# Shaping a nanobody against a Flavobacterium nucleotidyl transferase domain

The target is a polymerase nucleotidyl transferase domain-containing protein from Flavobacterium, and the sequence shown may be just one domain of it.

Target sequence: MEVNIINEIKTIAERYCDHSFFVFGSYITNGKTYGDIDILIIYKTIDHIEQIRRDFQKINSYEIFHLMFLSYEEEEEIKFIKKVEAVDISGNWQL

Starting nanobody (VHH): EVQLVESGGGVVQPGGSLRLSCVASRILDDYTLMAWYRQTPGNQRDWLATIYNAPLTFYADSVKGRFTVSRDNAKNTVYLQMNSLRPEDTALYYCRDYDEPYWGQGTLVTVSS

Co-folded model of the target and the binder:
């Protein structure tokens, strides 16, 4: 796991205090062997999606990010965090 | 930019069946998280079913055993097969793409004699 990438994701997450950022998928399960980096973003209000996409595009890396957006209500219904064992990287998640 | 078009709604008698379709304007794959919701006037949208990477499908208790979500990636289409329909299934039905979390117009299902 490259520390620089995680720190860059955390830096983005700090700009959006009403959003919670998680990493999941092969990046988490396969260690050093993975495809796209899957990011789950939990929001209260559907705002800033395009700004968040732009922020990830600015990361100086060859990594490809796949962003997925769920509201708090959708996550409560689906419980996707548990189903894919997503890792909280923002520290903002409250049940 | 990305559009979802729901179709297949209509009027059906109790006990009947319908298959709803959701066609996306973007390429879908097995790792795209898609869902179906429904809404009656004056109420919040209710989650019904979610599909992610086969075989991961999830259903609300109210529709489990009657509704089946499926996907045909070659057609960029997600389906909701609805069997044993009841009057309380009357609603406007929406599909949901969590990569582009905006709502479309939906397709109307009316279950009545």
């Amino acid at each position: 796991m490259e520390v620089n990438i995680i720190n860059e994701i955390k830096t983005i997450a700090e700009r959006y205090c009403d959003h919670s950022f998680f990493v999941f998928g092969s990046y988490i399960t396969n260690g050093k062997t993975y495809g796209d980096i899957d990011i789950l973003i939990i929001y209260k209000t559907i705002d800033h999606i395009e700004q968040i996409r732009r922020d990830f595009q600015k990361i100086n890396s060859y990594e490809i990010f796949h962003l997925m957006f769920l509201s708090y209500e959708e996550e409560e219904e689906i419980k996707f965090i548990k189903k894919v064992e997503a890792v909280d990287i923002s520290g903002n998640w409250q049940l | 930019e990305v559009q979802l078009v729901e179709s297949g709604g209509g009027v059906v008698q109790p006990g009947g069946s319908l298959r709803l379709s959701c066609v996306a304007s973007r390429i879908l794959d097995d790792y795209t998280l898609m869902a179906w919701y429904r809404q009656t006037p004056g109420n919040q949208r209710d989650w019904l079913a979610t599909i992610y990477n086969a075989p991961l499908t999830f259903y609300a208790d109210s529709v489990k055993g009657r509704f089946t979500v499926s996907r045909d990636n070659a057609k960029n289409t997600v389906y909701l097969q609805m069997n044993s329909l009841r009057p309380e299934d009357t609603a406007l039905y929406y599909c949901r793409d969590y990569d582009e979390p905006y709502w479309g117009q939906g397709t109307l299902v009316t279950v009545s004699s």

The site centers on a strand running from His66 to Leu70. Around it lie helices carrying Ile46's neighbors Ile49, Glu50 and Arg53 on one hand, and Glu74, Ile78, Phe80 and Val84 on the other. Numbering is sequential along each chain rather than following an antibody scheme.

Every structure and outcome here comes from computation, not from a laboratory measurement. Each design applies one or more swaps to the parent, meaning the best design so far, and is compared with it.

## 1. Pro101Met

Pro101, in the binder's CDR3, rests against the target's Ile46, Ile49 and Phe69. The predicted interaction between the target and the Pro101Met variant is essentially unaffected, and the parent stays.

Methionine keeps those contacts and also reaches the target's Tyr43, while the binder's Asp99 stops packing against target His66. This greasy patch seems to accept another nonpolar side chain without rewarding the extra length.

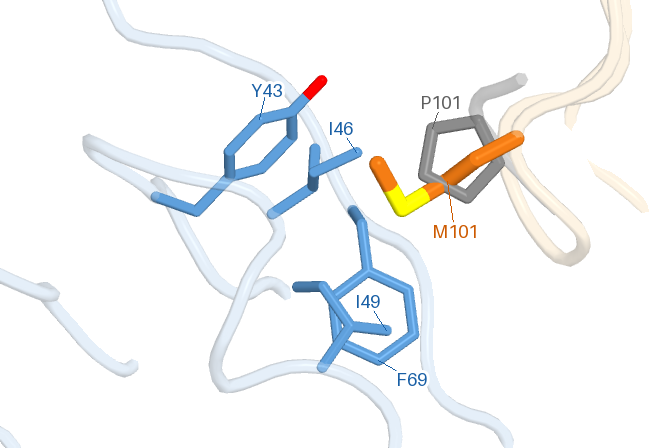
Pro101Met beside target Tyr43, Ile46, Ile49 and Phe69, with the old side chain gray, the new one orange and the target's residues blue. Dashes in these pictures mark polar contacts in a single prediction; only those that persist from model to model count as bonds in the text.

## 2. Phe58Leu + Tyr98Glu

Phe58 in CDR2 leans on the target's Lys83. Tyr98 in CDR3 forms a backbone-to-backbone hydrogen bond with target Phe69 and packs against Phe69, Leu70, Glu74 and Ile78. If you make both swaps, predicted binding drops sharply, so neither is kept.

The variant has no reliable placement on the target. A glutamate among nonpolar side chains and next to Glu74 is a plausible cause, but the paired swaps cannot be judged separately.

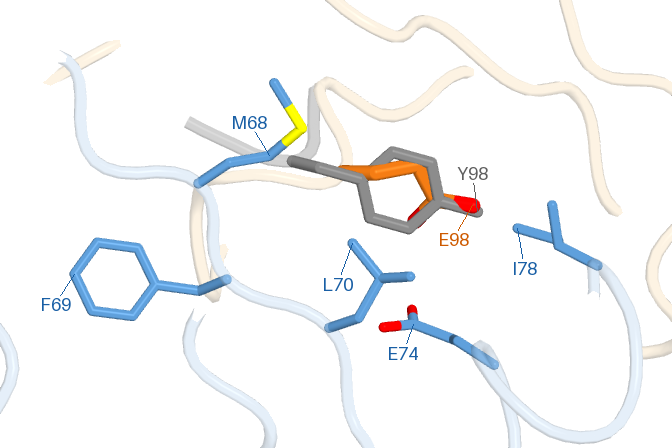
Tyr98Glu, laid onto the parent's pose, with target Met68, Phe69, Leu70, Glu74 and Ile78.

## 3. Tyr31Arg

Tyr31 in CDR1 only grazes the target's His66 and Met68. Tyr31Arg is predicted to stabilize the complex, and this design becomes the parent.

Arginine packs against the target's Asp36 and forms salt bridges with Asp36 and Asp38. The gain probably comes from replacing an underused ring with a long, positive side chain that can reach an acidic patch.

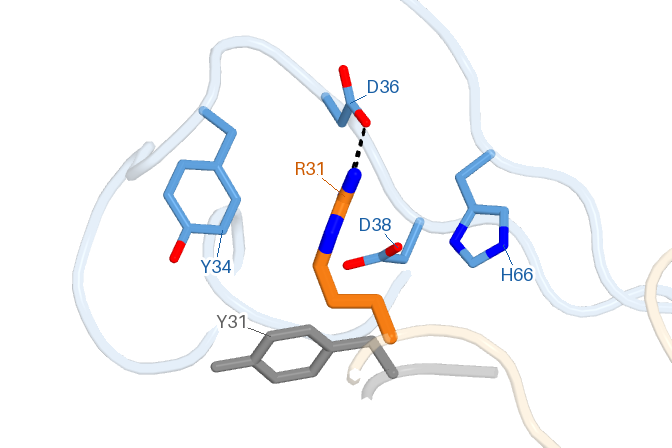
Tyr31Arg with target Tyr34, Asp36, Asp38 and His66.

## 4. Arg96Thr + Pro101Asp

Arg96 in CDR3 hydrogen-bonds to the target's Tyr43 and forms a salt bridge with Glu74, while Pro101 covers Ile46, Ile49 and Phe69. In the predictions, Arg96Thr + Pro101Asp falls far short of the parent and is dropped.

No trustworthy bound arrangement emerges. Threonine lacks arginine's reach and charge, and aspartate brings a charge to a nonpolar patch. Either could be responsible.

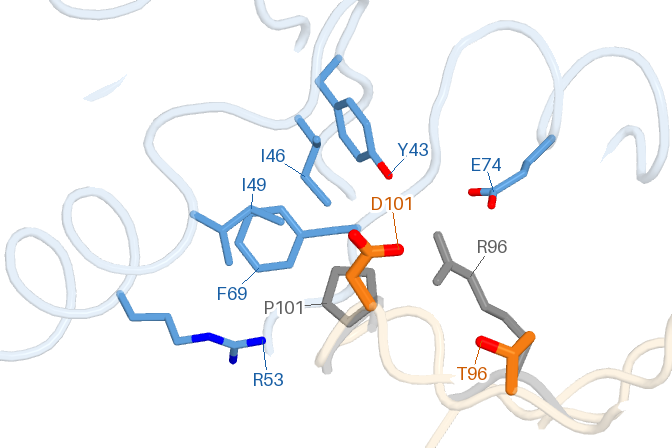
Arg96Thr + Pro101Asp with target Tyr43, Ile46, Ile49, Arg53, Phe69 and Glu74.

## 5. Asp99Met

Asp99 in CDR3 packs against the target's His66 and hydrogen-bonds to it, and also makes a backbone hydrogen bond with Arg53. The modelled interaction suffers with Asp99Met, so aspartate stays.

Methionine preserves the backbone bond and the packing but loses the hydrogen bond to His66. New contacts elsewhere, including a hydrogen bond from binder Tyr52 to target Asp38, do not compensate. His66 appears to prefer a polar partner.

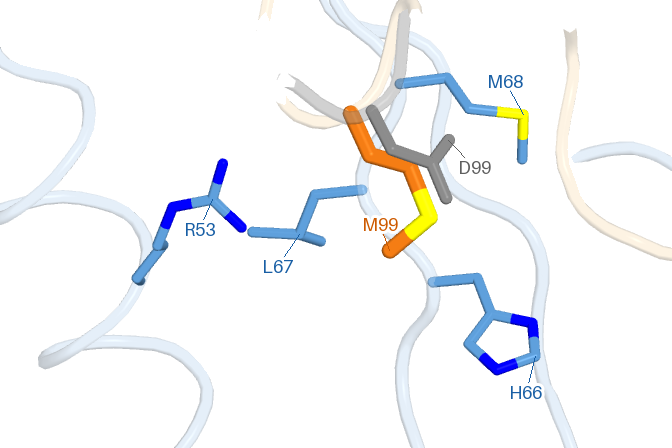
Asp99Met with target Arg53, His66, Leu67 and Met68.

## 6. Tyr98Arg

The binder's Tyr98 pairs its backbone with target Phe69 and lays its ring against Leu70, Glu74 and Ile78. If you put arginine here, expected binding goes down steeply, and the parent stands.

The variant finds no dependable pose. Arginine might look like a partner for Glu74, but its charged tip probably suits Leu70 and Ile78 poorly, and the binder's Arg96 already pairs with that glutamate.

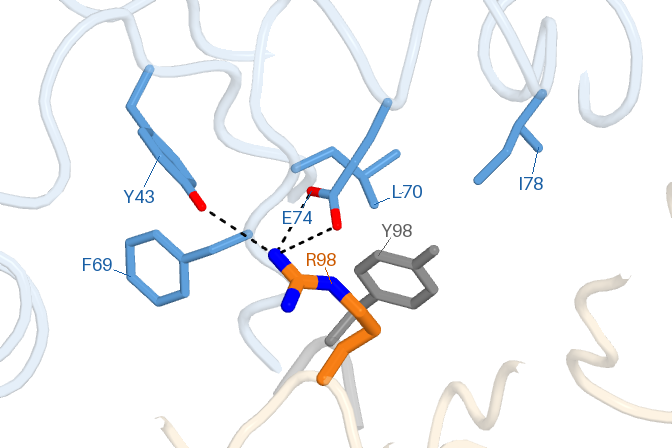
Tyr98Arg with target Tyr43, Phe69, Leu70, Glu74 and Ile78.

## 7. Phe58Gly

The binder's Phe58 touches the target only at Lys83. Phe58Gly is computed to stabilize the complex, and it joins Arg31 in the new parent.

Glycine makes no lasting contact with the target. Elsewhere, binder Leu33 now packs against target Leu70, and binder Thr50 against target Ile78. Removing the bulky ring may let this face of the nanobody settle more snugly, so a swap can help without adding a contact of its own.

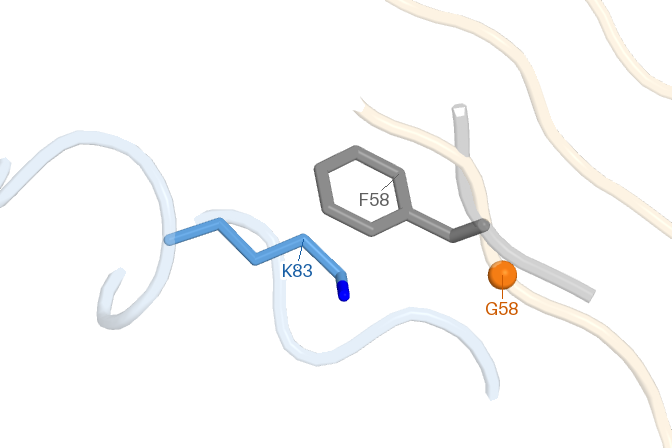
Phe58Gly with target Lys83.

## 8. Ala54Glu

Ala54 in CDR2 has no consistent contact with the target. Ala54Glu matches the parent in predicted binding and is not carried forward.

The glutamate also stays clear of the target, which probably explains why its charge matters so little. A hydrogen bond between binder Tyr102 and target Glu50 disappears without evident cost.

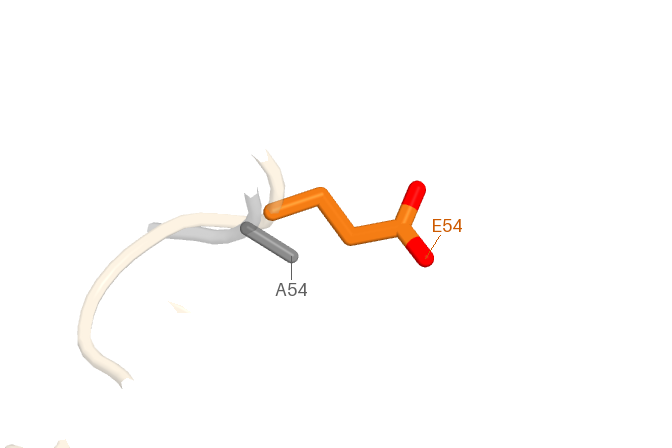
Ala54Glu, with no target residue near enough to draw.

## 9. Tyr52Ser

Tyr52 in CDR2 sits against the target's Phe80 and Val84. The predicted interaction weakens with Tyr52Ser, and tyrosine is retained.

Serine makes no steady contact. The binder's Leu56 takes up packing on Phe80 and Val84, but the contacts that Leu33 and Thr50 gained in design 7 are lost. A small polar group seems a poor replacement for a broad ring on this hydrophobic surface.

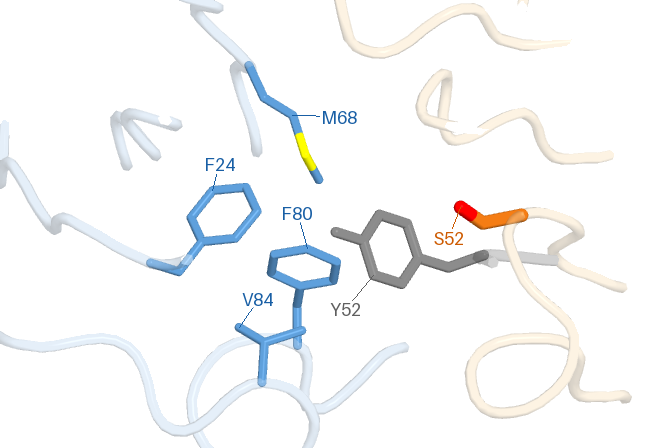
Tyr52Ser with target Phe24, Met68, Phe80 and Val84.

## 10. Tyr98Trp

In the parent, Tyr98 bonds to the backbone of target Phe69 and nestles among Phe69, Leu70, Glu74 and Ile78. If you make Tyr98Trp, computed binding plunges, and the swap is discarded.

The complex cannot be placed with confidence. Being aromatic is evidently not enough, and the larger double ring may not fit the space that tyrosine occupies.

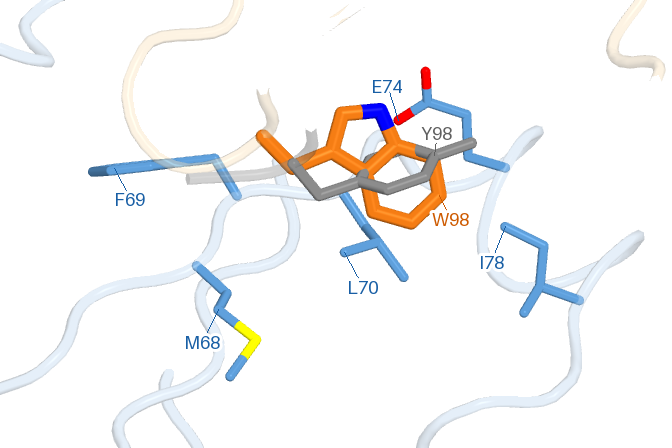
Tyr98Trp with target Met68, Phe69, Leu70, Glu74 and Ile78.

## 11. Tyr52His + Tyr98Ser

The binder's Tyr52 covers target Phe80 and Val84, and its Tyr98 lies along Phe69, Leu70, Glu74 and Ile78. Together these swaps are predicted to destabilize the complex, so the parent is unchanged.

Histidine keeps Phe80 but gives up Val84. Serine keeps the backbone bond to Phe69 but none of the packing. Reduced contact is a likely cause, though it cannot be apportioned between the swaps. Unlike the earlier replacements at position 98, serine leaves a defined pose, perhaps because it is too small to get in the way.

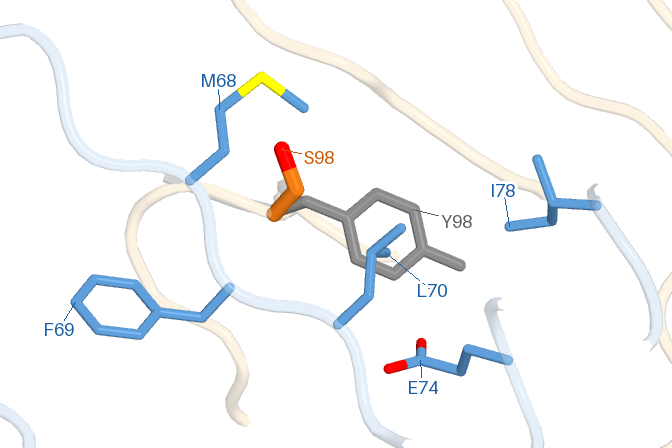
Tyr98Ser with target Met68, Phe69, Leu70, Glu74 and Ile78.

## 12. Tyr98Leu

Here the binder's Tyr98, with its backbone bond to target Phe69 and its packing on Phe69, Leu70, Glu74 and Ile78, becomes leucine. The modelled variant underperforms the parent by a wide margin and is set aside.

There is no credible pose to inspect. Leucine is hydrophobic, but its branched shape may sit badly where a flat ring fits.

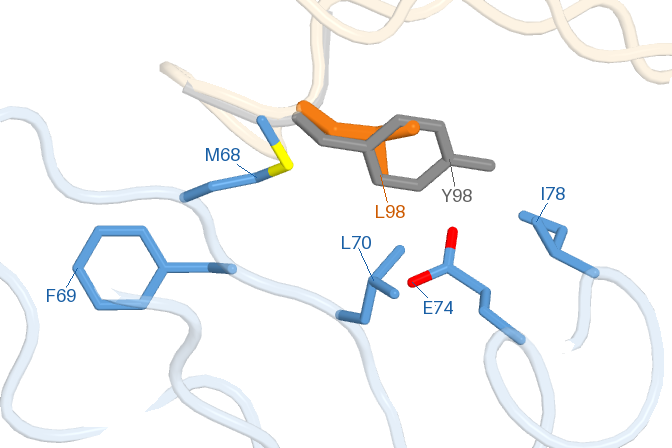
Tyr98Leu with target Met68, Phe69, Leu70, Glu74 and Ile78.

## 13. Tyr98Met

Methionine now replaces the binder's Tyr98 against target Phe69, Leu70, Glu74 and Ile78. The predicted interaction suffers badly, and tyrosine stays.

Methionine holds the backbone bond and still touches Leu70 and Glu74, but no longer packs on Phe69 or Ile78. The binder's Pro101 also loses Phe69. Tyrosine's particular shape seems to matter, although the contacts do not explain why this design fares worse than the serine-containing design 11.

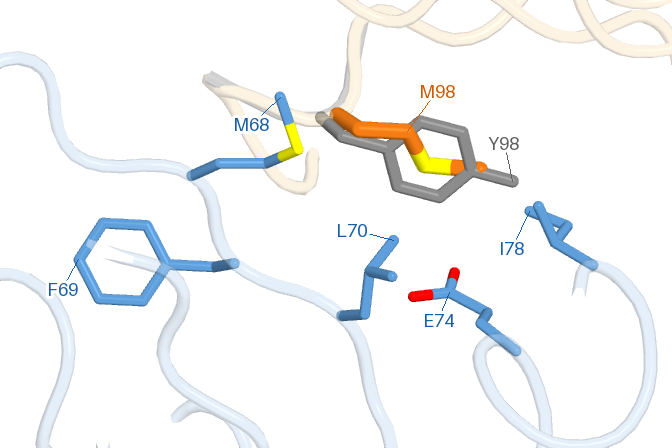
Tyr98Met with target Met68, Phe69, Leu70, Glu74 and Ile78.

## 14. Thr32Ser + Asn53Lys

Neither Thr32 in CDR1 nor Asn53 in CDR2 touches the target consistently. If you make both swaps, predicted binding goes up, and this design becomes the parent.

The new residues make no steady contact either, so the contacts leave the gain unexplained. Altered loop shape or a longer-range attraction between lysine and the target's acidic residues is conceivable, but neither swap can be credited alone.

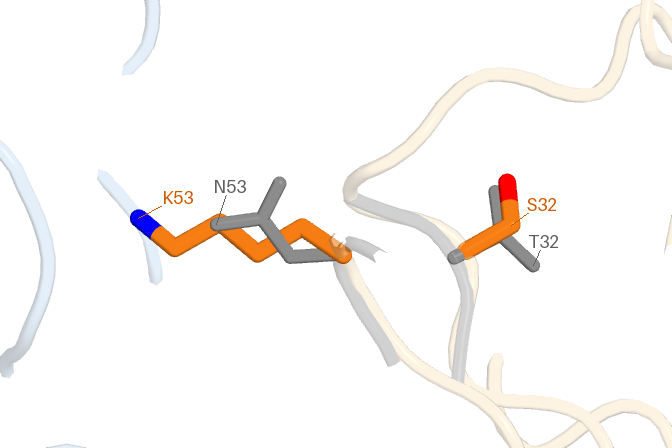
Thr32Ser + Asn53Lys, with no target residue close enough to show.

## 15. Tyr52Ser + Asp99Met

The binder's Tyr52 packs on target Phe80 and Val84, while its Asp99 engages His66 and Arg53. This pair of swaps is expected to destabilize the complex severely and is not kept.

Serine loses touch with the target, and methionine loses the hydrogen bond to His66. Binder Leu56 moves onto Phe80, Lys83 and Val84, while binder Thr50 leaves Ile78. Each swap was unfavorable alone in an earlier parent, and their costs appear to accumulate.

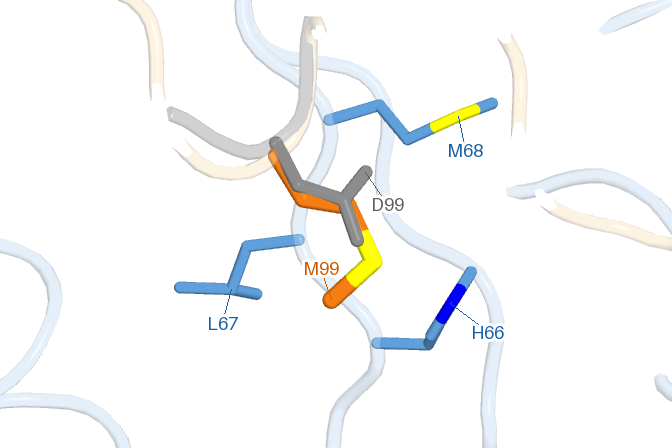
Asp99Met with target His66, Leu67 and Met68.

## 16. Asp99Met + Pro101Leu

In CDR3, Asp99 bonds with the target's His66 and Arg53, and Pro101 rests on Ile46, Ile49 and Phe69. The variant trails the parent in predicted binding, so both swaps are dropped.

The hydrogen bond to His66 is again missing, leucine does not touch Ile46, and binder Glu100 loses its salt bridge with target Arg53. Because Asp99Met already carries a predicted cost, leucine's own effect is uncertain.

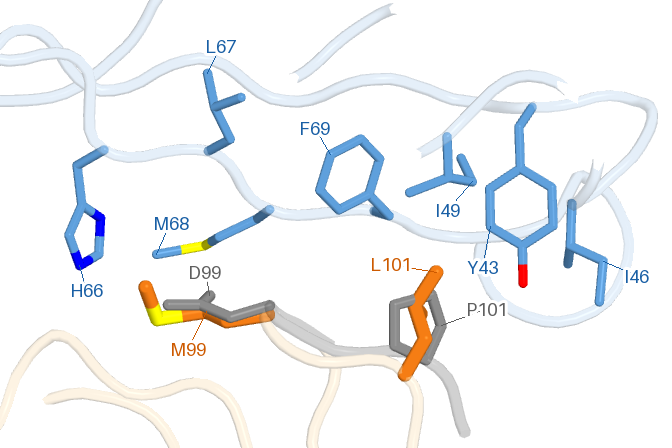
Asp99Met + Pro101Leu with target Tyr43, Ile46, Ile49, His66, Leu67, Met68 and Phe69.

## What this target wants from a binder

The best design overall is design 14, which carries Tyr31Arg + Thr32Ser + Asn53Lys + Phe58Gly. It is predicted to bind far better than the starting nanobody, with a confidently modelled interface.

Final sequence: EVQLVESGGGVVQPGGSLRLSCVASRILDDRSLMAWYRQTPGNQRDWLATIYKAPLTGYADSVKGRFTVSRDNAKNTVYLQMNSLRPEDTALYYCRDYDEPYWGQGTLVTVSS

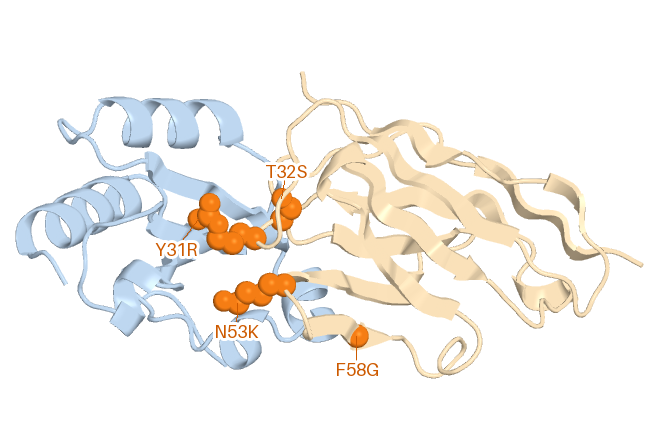
The whole final complex, with the target pale blue, the binder pale orange and the side chains that differ from the start as orange spheres.

The predictions favor keeping CDR3 anchored on the target's central strand. Binder position 98 is the most demanding of those explored: its tyrosine bonds to the Phe69 backbone and packs against Leu70, Glu74 and Ile78, and no replacement tried matches it. Position 99 favors aspartate, which can hydrogen-bond to target His66. Position 101 accepts proline or methionine against target Ile46, Ile49 and Phe69. Binder Arg96 pairs with target Glu74 and Tyr43, and binder Glu100 with target Arg53, though neither is tested alone.

Outside CDR3, the predictions favor arginine at binder position 31 facing target Asp36 and Asp38, tyrosine at 52 over Phe80 and Val84, and glycine rather than phenylalanine at 58. Ser32 and Lys53 help as a pair for reasons that remain unclear.

They argue against replacing Tyr98, even with another aromatic or hydrophobic residue, against shrinking Tyr52 to serine, and against trading Asp99's hydrogen bond for nonpolar bulk. Removing Arg96 while placing an acid at position 101 is also best avoided.